Biochemist: The target is bacterial S-adenosylmethionine decarboxylase proenzyme: MVENKYIFHNTPAADRGLEQNHSDSNALGHQLMVEYYGCSPELLNDKAHIRGAMLEAASATGATVVGEVFHGFSPHGISGVVVIAESHLAIHTWPEYGYAALDLFTCGDVVDPYKGFDLLRRELGAVRFEVREFFRGRLKPLSGRIRHKPSIVEE

The starting minibinder is: GEFKPPEFRILVIRDKKTGRVLPELPMDLHPDNIDSEETEEFFREVAKVFFPDIPEDDIELELR

Backbone model:
């Protein structure tokens, strides 16, 4: 049975009080936690391939890569981190199960983690995936609550 | 099923000399190697990418 799964979390509870003391930005932390299933075991144990795919994924998000670390574990499995400006991507692979876990943490409006997720889905040969999406930091209040005039009841 | 799901943890990197705590690094980790020396070396390499000017002896790692 193959079934893709998306789980969305619009407002992380941990950010209620933090209003972005960074240069007046409404900076949105955007996190994808991805599980890839049915991946190619050979690709998942190929450190050079995992490194290349992760660097391409980081570039596809529009982020600037600062550095990267990849390590092959005995008897198998790759762990890797790509450092991008003020954030990172992390992957860990289980070639013996055809499974990989990807954590994509991005900041800024011009960065799209779904492009990294989708590129890796293809590069790993994933048959199925599950994605959990979180947003960190509060966007400007999107509610028309700015029209918070007592004479207008919108909600 | 013998598959062990990933363990979500937060890597915290601290400069022992100044007490400065660097941005937290959440990640999913392989439960079979989470406490291994290989994983600690991997974390130290990550710390050096973020903070190449901190001497290795001054880096303190904590996995939450």
């Amino acid at each position: 049975m193959v079934e893709n799964k998306y789980i969305f979390h619009n407002t992380p509870a941990a950010d209620r009080g933090l209003e972005q003391n960074h240069s007046d930005s409404n900076a949105l932390g955007h996190q994808l936690m991805v599980e890839y299933y049915g991946c190619s075991p050979e690709l998942l144990n190929d450190k050079a391939h995992i490194r290349g795919a992760m660097l391409e994924a980081a570039s596809a998000t529009g982020a600037t890569v600062v550095g990267e670390v990849f390590h092959g574990f005995s008897p198998h499995g790759i762990s890797g981190v790509v450092v991008i400006a003020e954030s990172h991507l992390a992957i860990h692979t289980w070639p013996e199960y055809g499974y990989a876990a990807l954590d994509l943490f991005t900041c800024g409006d011009v960065v799209d983690p779904y492009k990294g997720f989708d590129l890796l889905r293809r590069e790993l040969g994933a048959v199925r995936f599950e994605v959990r999406e979180f947003f960190r930091g509060r966007l400007k209040p999107l509610s028309g609550r700015i029209r918070h005039k007592p004479s207008i009841v919108e909600e | 099923g013998e598959f062990k799901p990933p363990e979500f943890r937060i890597l915290v990197i601290r400069d022992k000399k100044t007490g400065r705590v660097l941005p937290e690094l959440p990640m999913d980790l392989h439960p079979d190697n989470i406490d291994s020396e290989e994983t600690e070396e991997f974390f130290r390499e990550v710390a050096k990418v973020f903070f190449p000017d901190i001497p290795e002896d001054d880096i303190e790692l904590e996995l939450r």

Structural biologist: All structures and outcomes here are computed predictions, untested by experiment.

Biochemist: Would Asp28Pro make a stronger or weaker candidate for binding?

Structural biologist: Much stronger, the prediction says. Asp28, in the binder's second strand, sits near the target's like-charged Asp103. Proline gives up a backbone hydrogen bond to that residue but keeps touching Ala101 and adds Ala90, Ile91 and His92. Relieved repulsion and closer packing probably both help. This becomes the baseline.

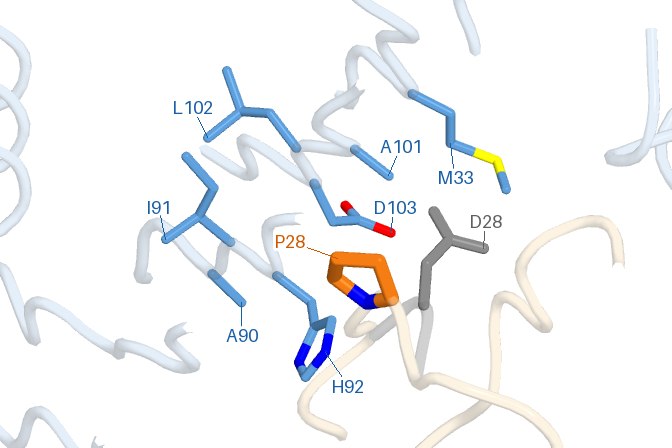
Asp28Pro near the target's His92, Ala101 and Asp103, with the old side chain gray, the new one orange and target residues blue. Here and below, any dashes link polar atoms that lie close in one sampled model; some don't hold up in repeat predictions, and the text doesn't count them.

Biochemist: Does Phe8Gln + Leu25Met + Pro28Thr give better affinity than the baseline?

Structural biologist: No, predicted affinity is about equal, so the baseline stands. The binder shifts, and Thr28 exchanges some of proline's packing for hydrogen bonds to the target's Asp103. Gln8, in the first strand, keeps the target's Met33 but loses Ala101, while Met25 still meets His88. Gains and losses may cancel.

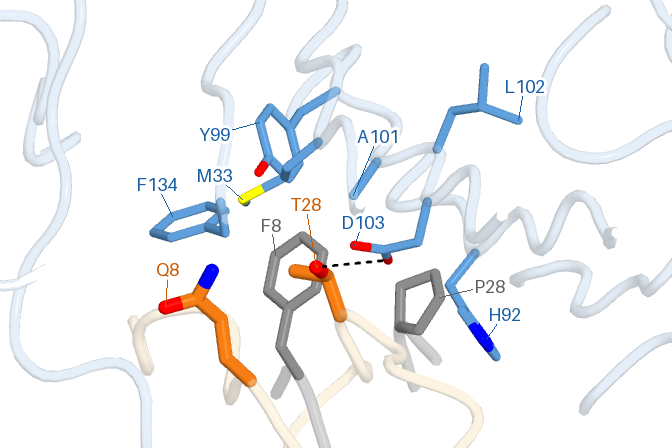
Pro28Thr and Phe8Gln near the target's Met33, Ala101 and Asp103.

Biochemist: Is binding enhanced by Thr39Val?

Structural biologist: No, predicted binding is sharply diminished. In the binder's helix, Thr39 only grazes the target's Phe73, and valine rests against it. However, the binder's strands lose contact with Ala90 and Ala101, plus a backbone hydrogen bond to His88. The local gain may unsettle the wider fit.

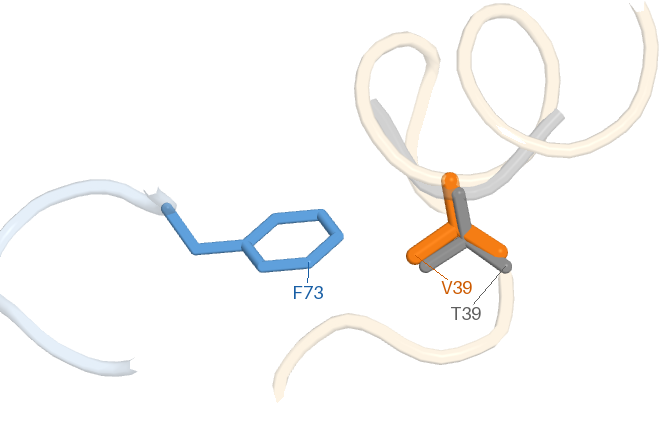
Thr39Val beside the target's Phe73.

Biochemist: What does Phe8Tyr + Leu25Gln + Pro31Gly do to affinity?

Structural biologist: It lowers the predicted affinity. Tyr8 loses phenylalanine's hold on the target's Met33 and Ala101, Gln25 leaves His88 to hydrogen-bond with Gln31, and the binder's loop residue Gly31 adds almost nothing. The binder also shifts away from Tyr99. No single change can be blamed.

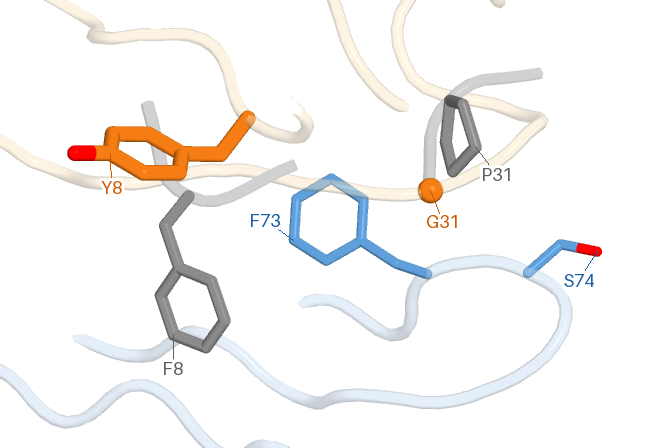
Phe8Tyr and Pro31Gly, with the old binder overlaid on the new pose and the target's Phe73 and Ser74 drawn.

Biochemist: Is the Met27Trp variant a weaker or stronger partner?

Structural biologist: Far weaker, as modelled. Met27, in the second strand, hardly reaches the target. Tryptophan presses against the target's Val81, Ala90 and His92, but its neighbors suffer: Pro26 loses its backbone hydrogen bond to His88, and Pro28 leaves Ala90. The large ring probably displaces the strand.

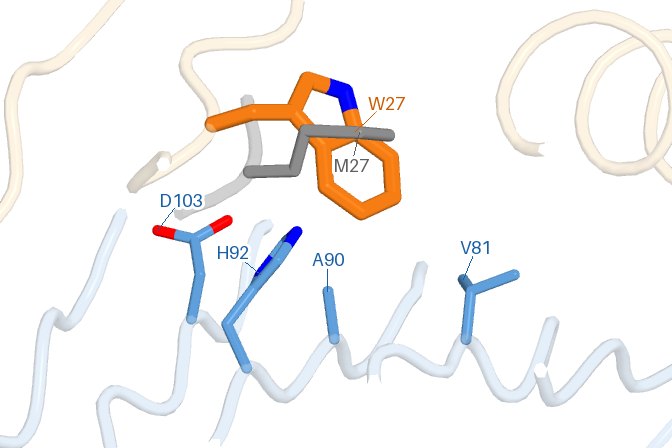
Met27Trp among the target's Val81, Ala90 and His92.

Biochemist: Would Glu38Ile make a stronger or weaker candidate?

Structural biologist: Weaker, by prediction. Both side chains lie against the target's Phe73 from the helix, and the binder's Glu45 even gains a hydrogen bond to His71. The contacts don't explain the drop.

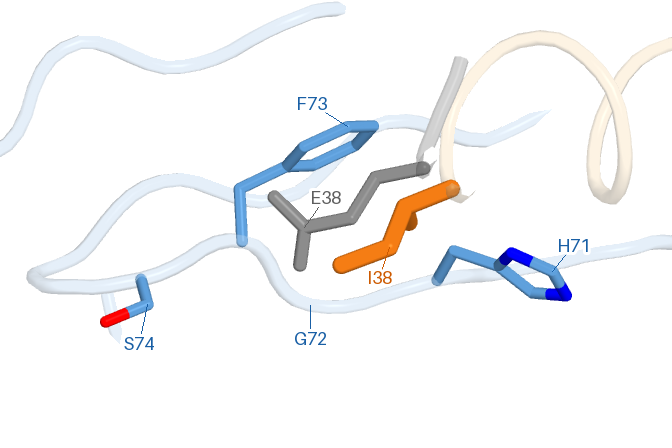
Glu38Ile near the target's His71, Phe73 and Ser74.

Biochemist: Does Met27Trp + His30Ser improve on the baseline's affinity?

Structural biologist: No, computed affinity is much poorer. The binder moves, Trp27 meets the target's His92, and the neighboring grips on His88 and Ala90 vanish again. In the following loop, Ser30 loses histidine's contacts with His92 and Trp94. Tryptophan alone does comparable predicted harm, so this says little about serine.

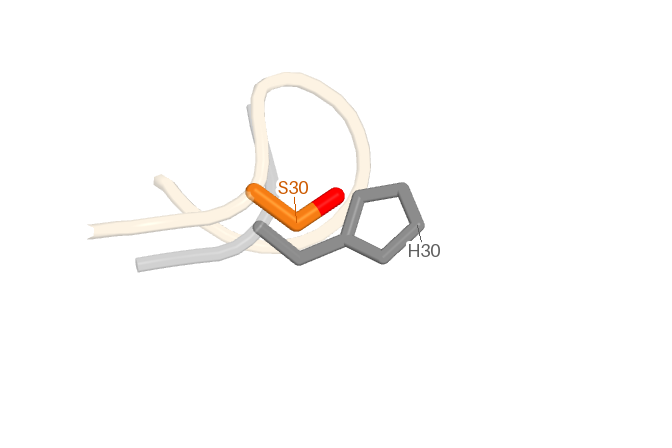
His30Ser, with the old binder overlaid on the new pose and no target residue close enough to draw.

Biochemist: Is binding enhanced by His30Arg?

Structural biologist: No, predicted binding is essentially unaltered. Arginine stays against the target's Trp94, trading histidine's hydrogen bond there for one to the Thr93 backbone and a salt bridge with Glu96. The binder shifts and loses strand contacts with His88 and Ala90, perhaps offsetting those gains. The baseline keeps histidine.

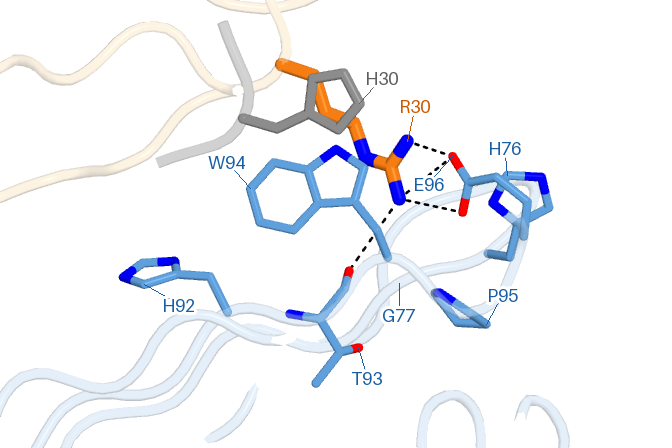
His30Arg near the target's Thr93, Trp94 and Glu96.

Biochemist: What does Phe3Val + Arg64Ile do to affinity?

Structural biologist: Nothing meaningful in the prediction, and neither is kept. In the binder's opening loop, Val3 still touches the target's Tyr97 but loses the backbone hydrogen bond to it and the contact with Tyr99, which appear dispensable here. Position 64, ending the third strand, makes no lasting contact either way.

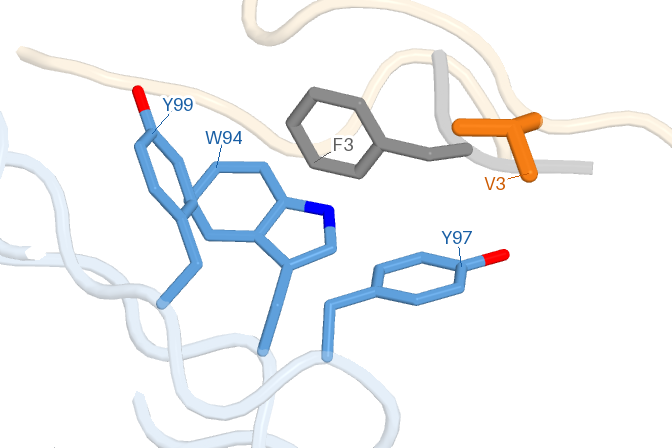
Phe3Val near the target's Tyr97 and Tyr99.

Biochemist: Is Phe8Glu + Pro23Tyr + Asn33Arg a weaker or stronger partner?

Structural biologist: Stronger, as modelled, and it becomes the baseline. Pro23, in the second strand, has no stable contact, whereas tyrosine lies against the target's His88 and hydrogen-bonds to it. The binder's loop residue Arg33 keeps Phe73 and reaches the His76 backbone. Glu8 gives up Met33 and Ala101 as the binder repositions. The new hydrogen bonds plausibly help, though no change is isolated.

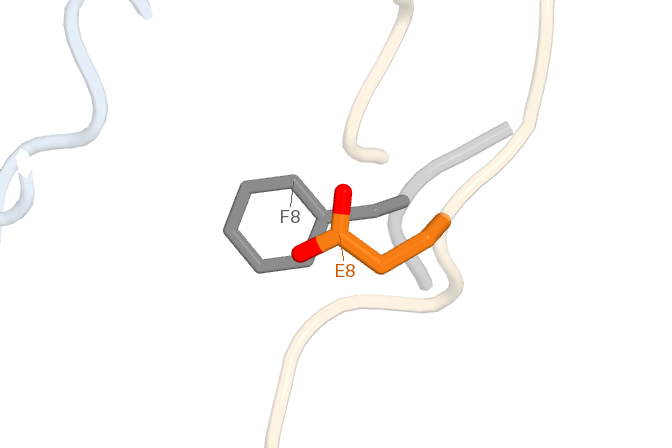
Phe8Glu, with the old binder overlaid on the new pose and no target residue within drawing range.

Biochemist: Would Pro26Leu + His30Ser make a stronger or weaker candidate?

Structural biologist: Stronger, the prediction suggests, and both enter the baseline. Leu26 keeps the target's Met33, a good hydrophobic match, and leaves the charged Asp103. Ser30 hydrogen-bonds to Trp94, which histidine merely leans on in this pose. Either could account for the gain.

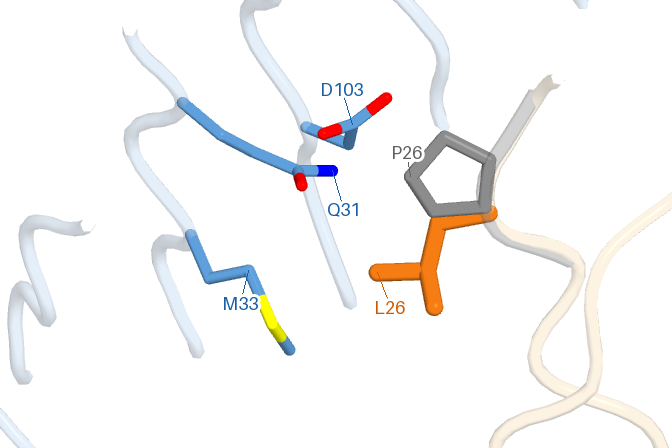
Pro26Leu near the target's Gln31, Met33 and Asp103, with the old binder overlaid on the new pose.

Biochemist: Does Pro6Trp + Met27Val + Glu38Asn give better affinity?

Structural biologist: No, poorer predicted affinity. Trp6, in the opening loop, keeps the target's Trp94 and Tyr99 and hydrogen-bonds to the latter. Val27, like methionine, only brushes His92. Asn38 swaps a hydrogen bond with the Ser74 backbone for bonds to His71 and Gly72. As the binder shifts, its Arg33 loses His76 and its Phe42 loses Phe73, which may outweigh the additions.

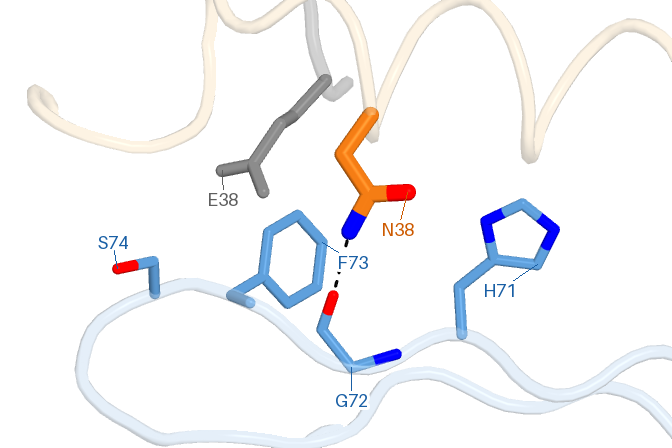
Glu38Asn beside the target's His71, Gly72, Phe73 and Ser74.

Biochemist: Is binding enhanced by Tyr23Lys + Leu25Met + Pro28Thr?

Structural biologist: No, it is predicted to fall steeply. Lys23 loses tyrosine's packing and hydrogen bond with the target's His88, while Met25 preserves leucine's contacts. Thr28 bonds to His92 and Asp103 but leaves Trp94, and the binder moves. Met25 and Thr28 appear earlier in a neutral combination, so I suspect the lost tyrosine, although the baseline differs now.

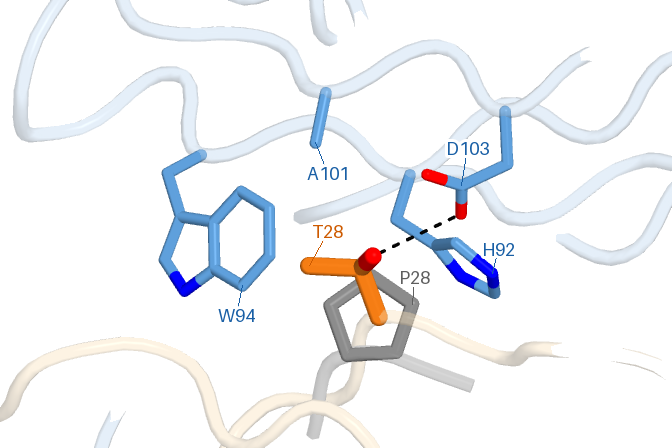
Pro28Thr near the target's His92, Trp94, Ala101 and Asp103.

Biochemist: What does Glu2Asp + Lys4Met + Val49Phe do to affinity?

Structural biologist: It lowers the computed affinity. Loop positions 2 and 4 at most skim the target's Tyr97, before or after. In the helix, Phe49 keeps valine's contacts with Gly67, Val69 and Val83 but loses Glu68, and the binder's Phe42, Val46 and Phe50 each lose some packing. The ring may be too bulky here, though it never appears alone.

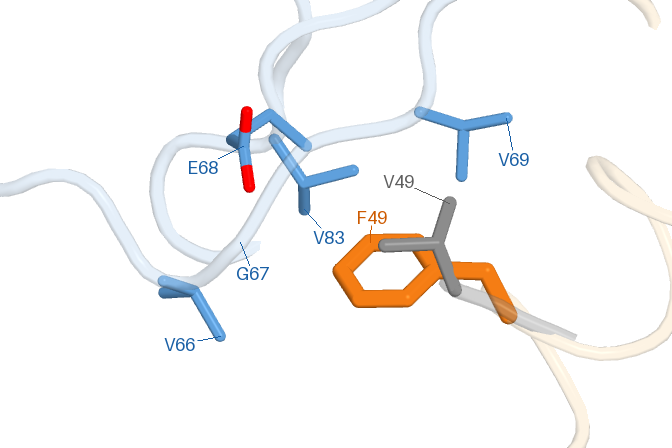
Val49Phe near the target's Gly67, Glu68, Val69 and Val83.

Biochemist: Is the Val21Ala variant a weaker or stronger partner?

Structural biologist: Neither, according to the prediction, so valine stays. Neither side chain engages the target consistently from this part of the second strand. The binder's Phe42 loses the target's Phe73 at no apparent cost, so that contact alone probably doesn't explain earlier drops.

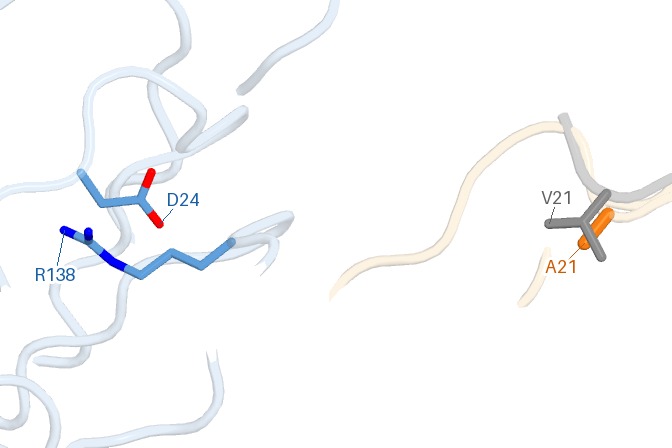
Val21Ala with the target's Asp24 and Arg138.

Biochemist: Would Pro28Ile + Leu29Phe + Thr39Asn make a stronger or weaker candidate?

Structural biologist: Much weaker, as predicted. Ile28 trades proline's packing against the target's His92 and Trp94 for Met33, Ala101 and a backbone hydrogen bond to His92. Phe29 loses leucine's faint touch on Trp94, and Asn39, like threonine, scarcely meets Phe73. The binder's Tyr23 also stops resting against His88. A poorer strand fit is plausible, but the changes can't be separated.

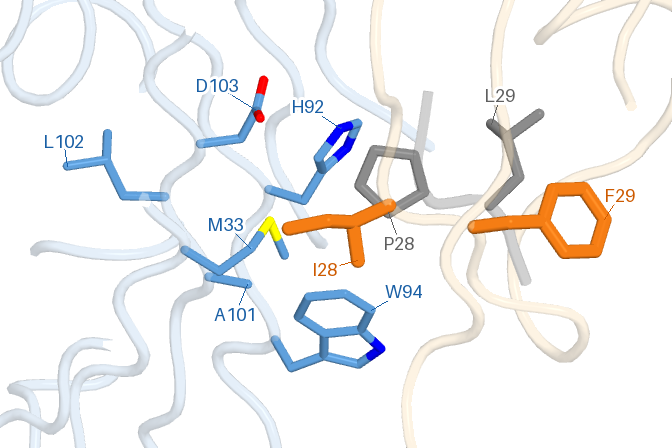
Pro28Ile and Leu29Phe near the target's Met33, His92, Trp94 and Ala101.

Biochemist: Which design is best overall?

Structural biologist: The one carrying Phe8Glu + Pro23Tyr + Pro26Leu + Asp28Pro + His30Ser + Asn33Arg, predicted to bind far better than the start: GEFKPPEERILVIRDKKTGRVLYELLMPLSPDRIDSEETEEFFREVAKVFFPDIPEDDIELELR

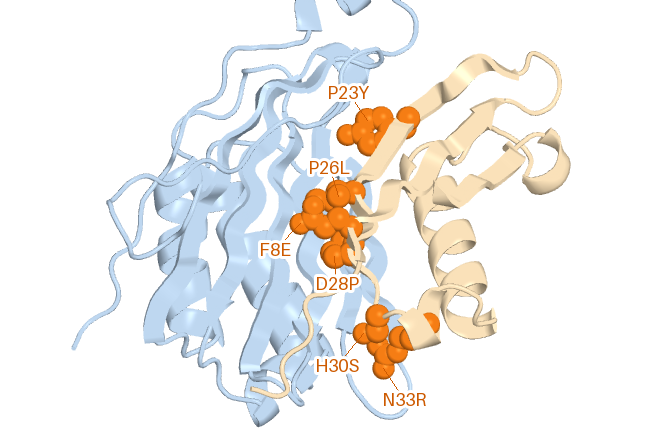
The whole final complex, with the target pale blue, the binder pale orange and side chains differing from the start as orange spheres.

Biochemist: What does this target want from a binder?

Structural biologist: The predictions favor a largely hydrophobic strand and helix against the target's sheet. Along the strand, Tyr23 and Leu25 meet the target's His88, Leu26 its Met33, and Pro28 its His92 and Trp94. From the helix, Phe42, Val46, Val49 and Phe50 cover a patch including Val69, Phe73, Val81 and Val83, while the opening loop's Phe3 and Pro6 lie against Tyr99.

Polar side chains complete the modelled interface: Ser30 bonds to the target's Trp94, Arg33 and Glu38 to the backbone of His76 and Ser74, and Glu8 now forms a salt bridge with Arg132. Among the retained changes, only Pro28 shows its benefit in isolation.

The predictions disfavor aspartate at 28 beside the target's Asp103, tryptophan at 27, isoleucine at 38, valine at 39 and possibly phenylalanine at 49. They favor side chains that add contact without dislodging the rest of the binder.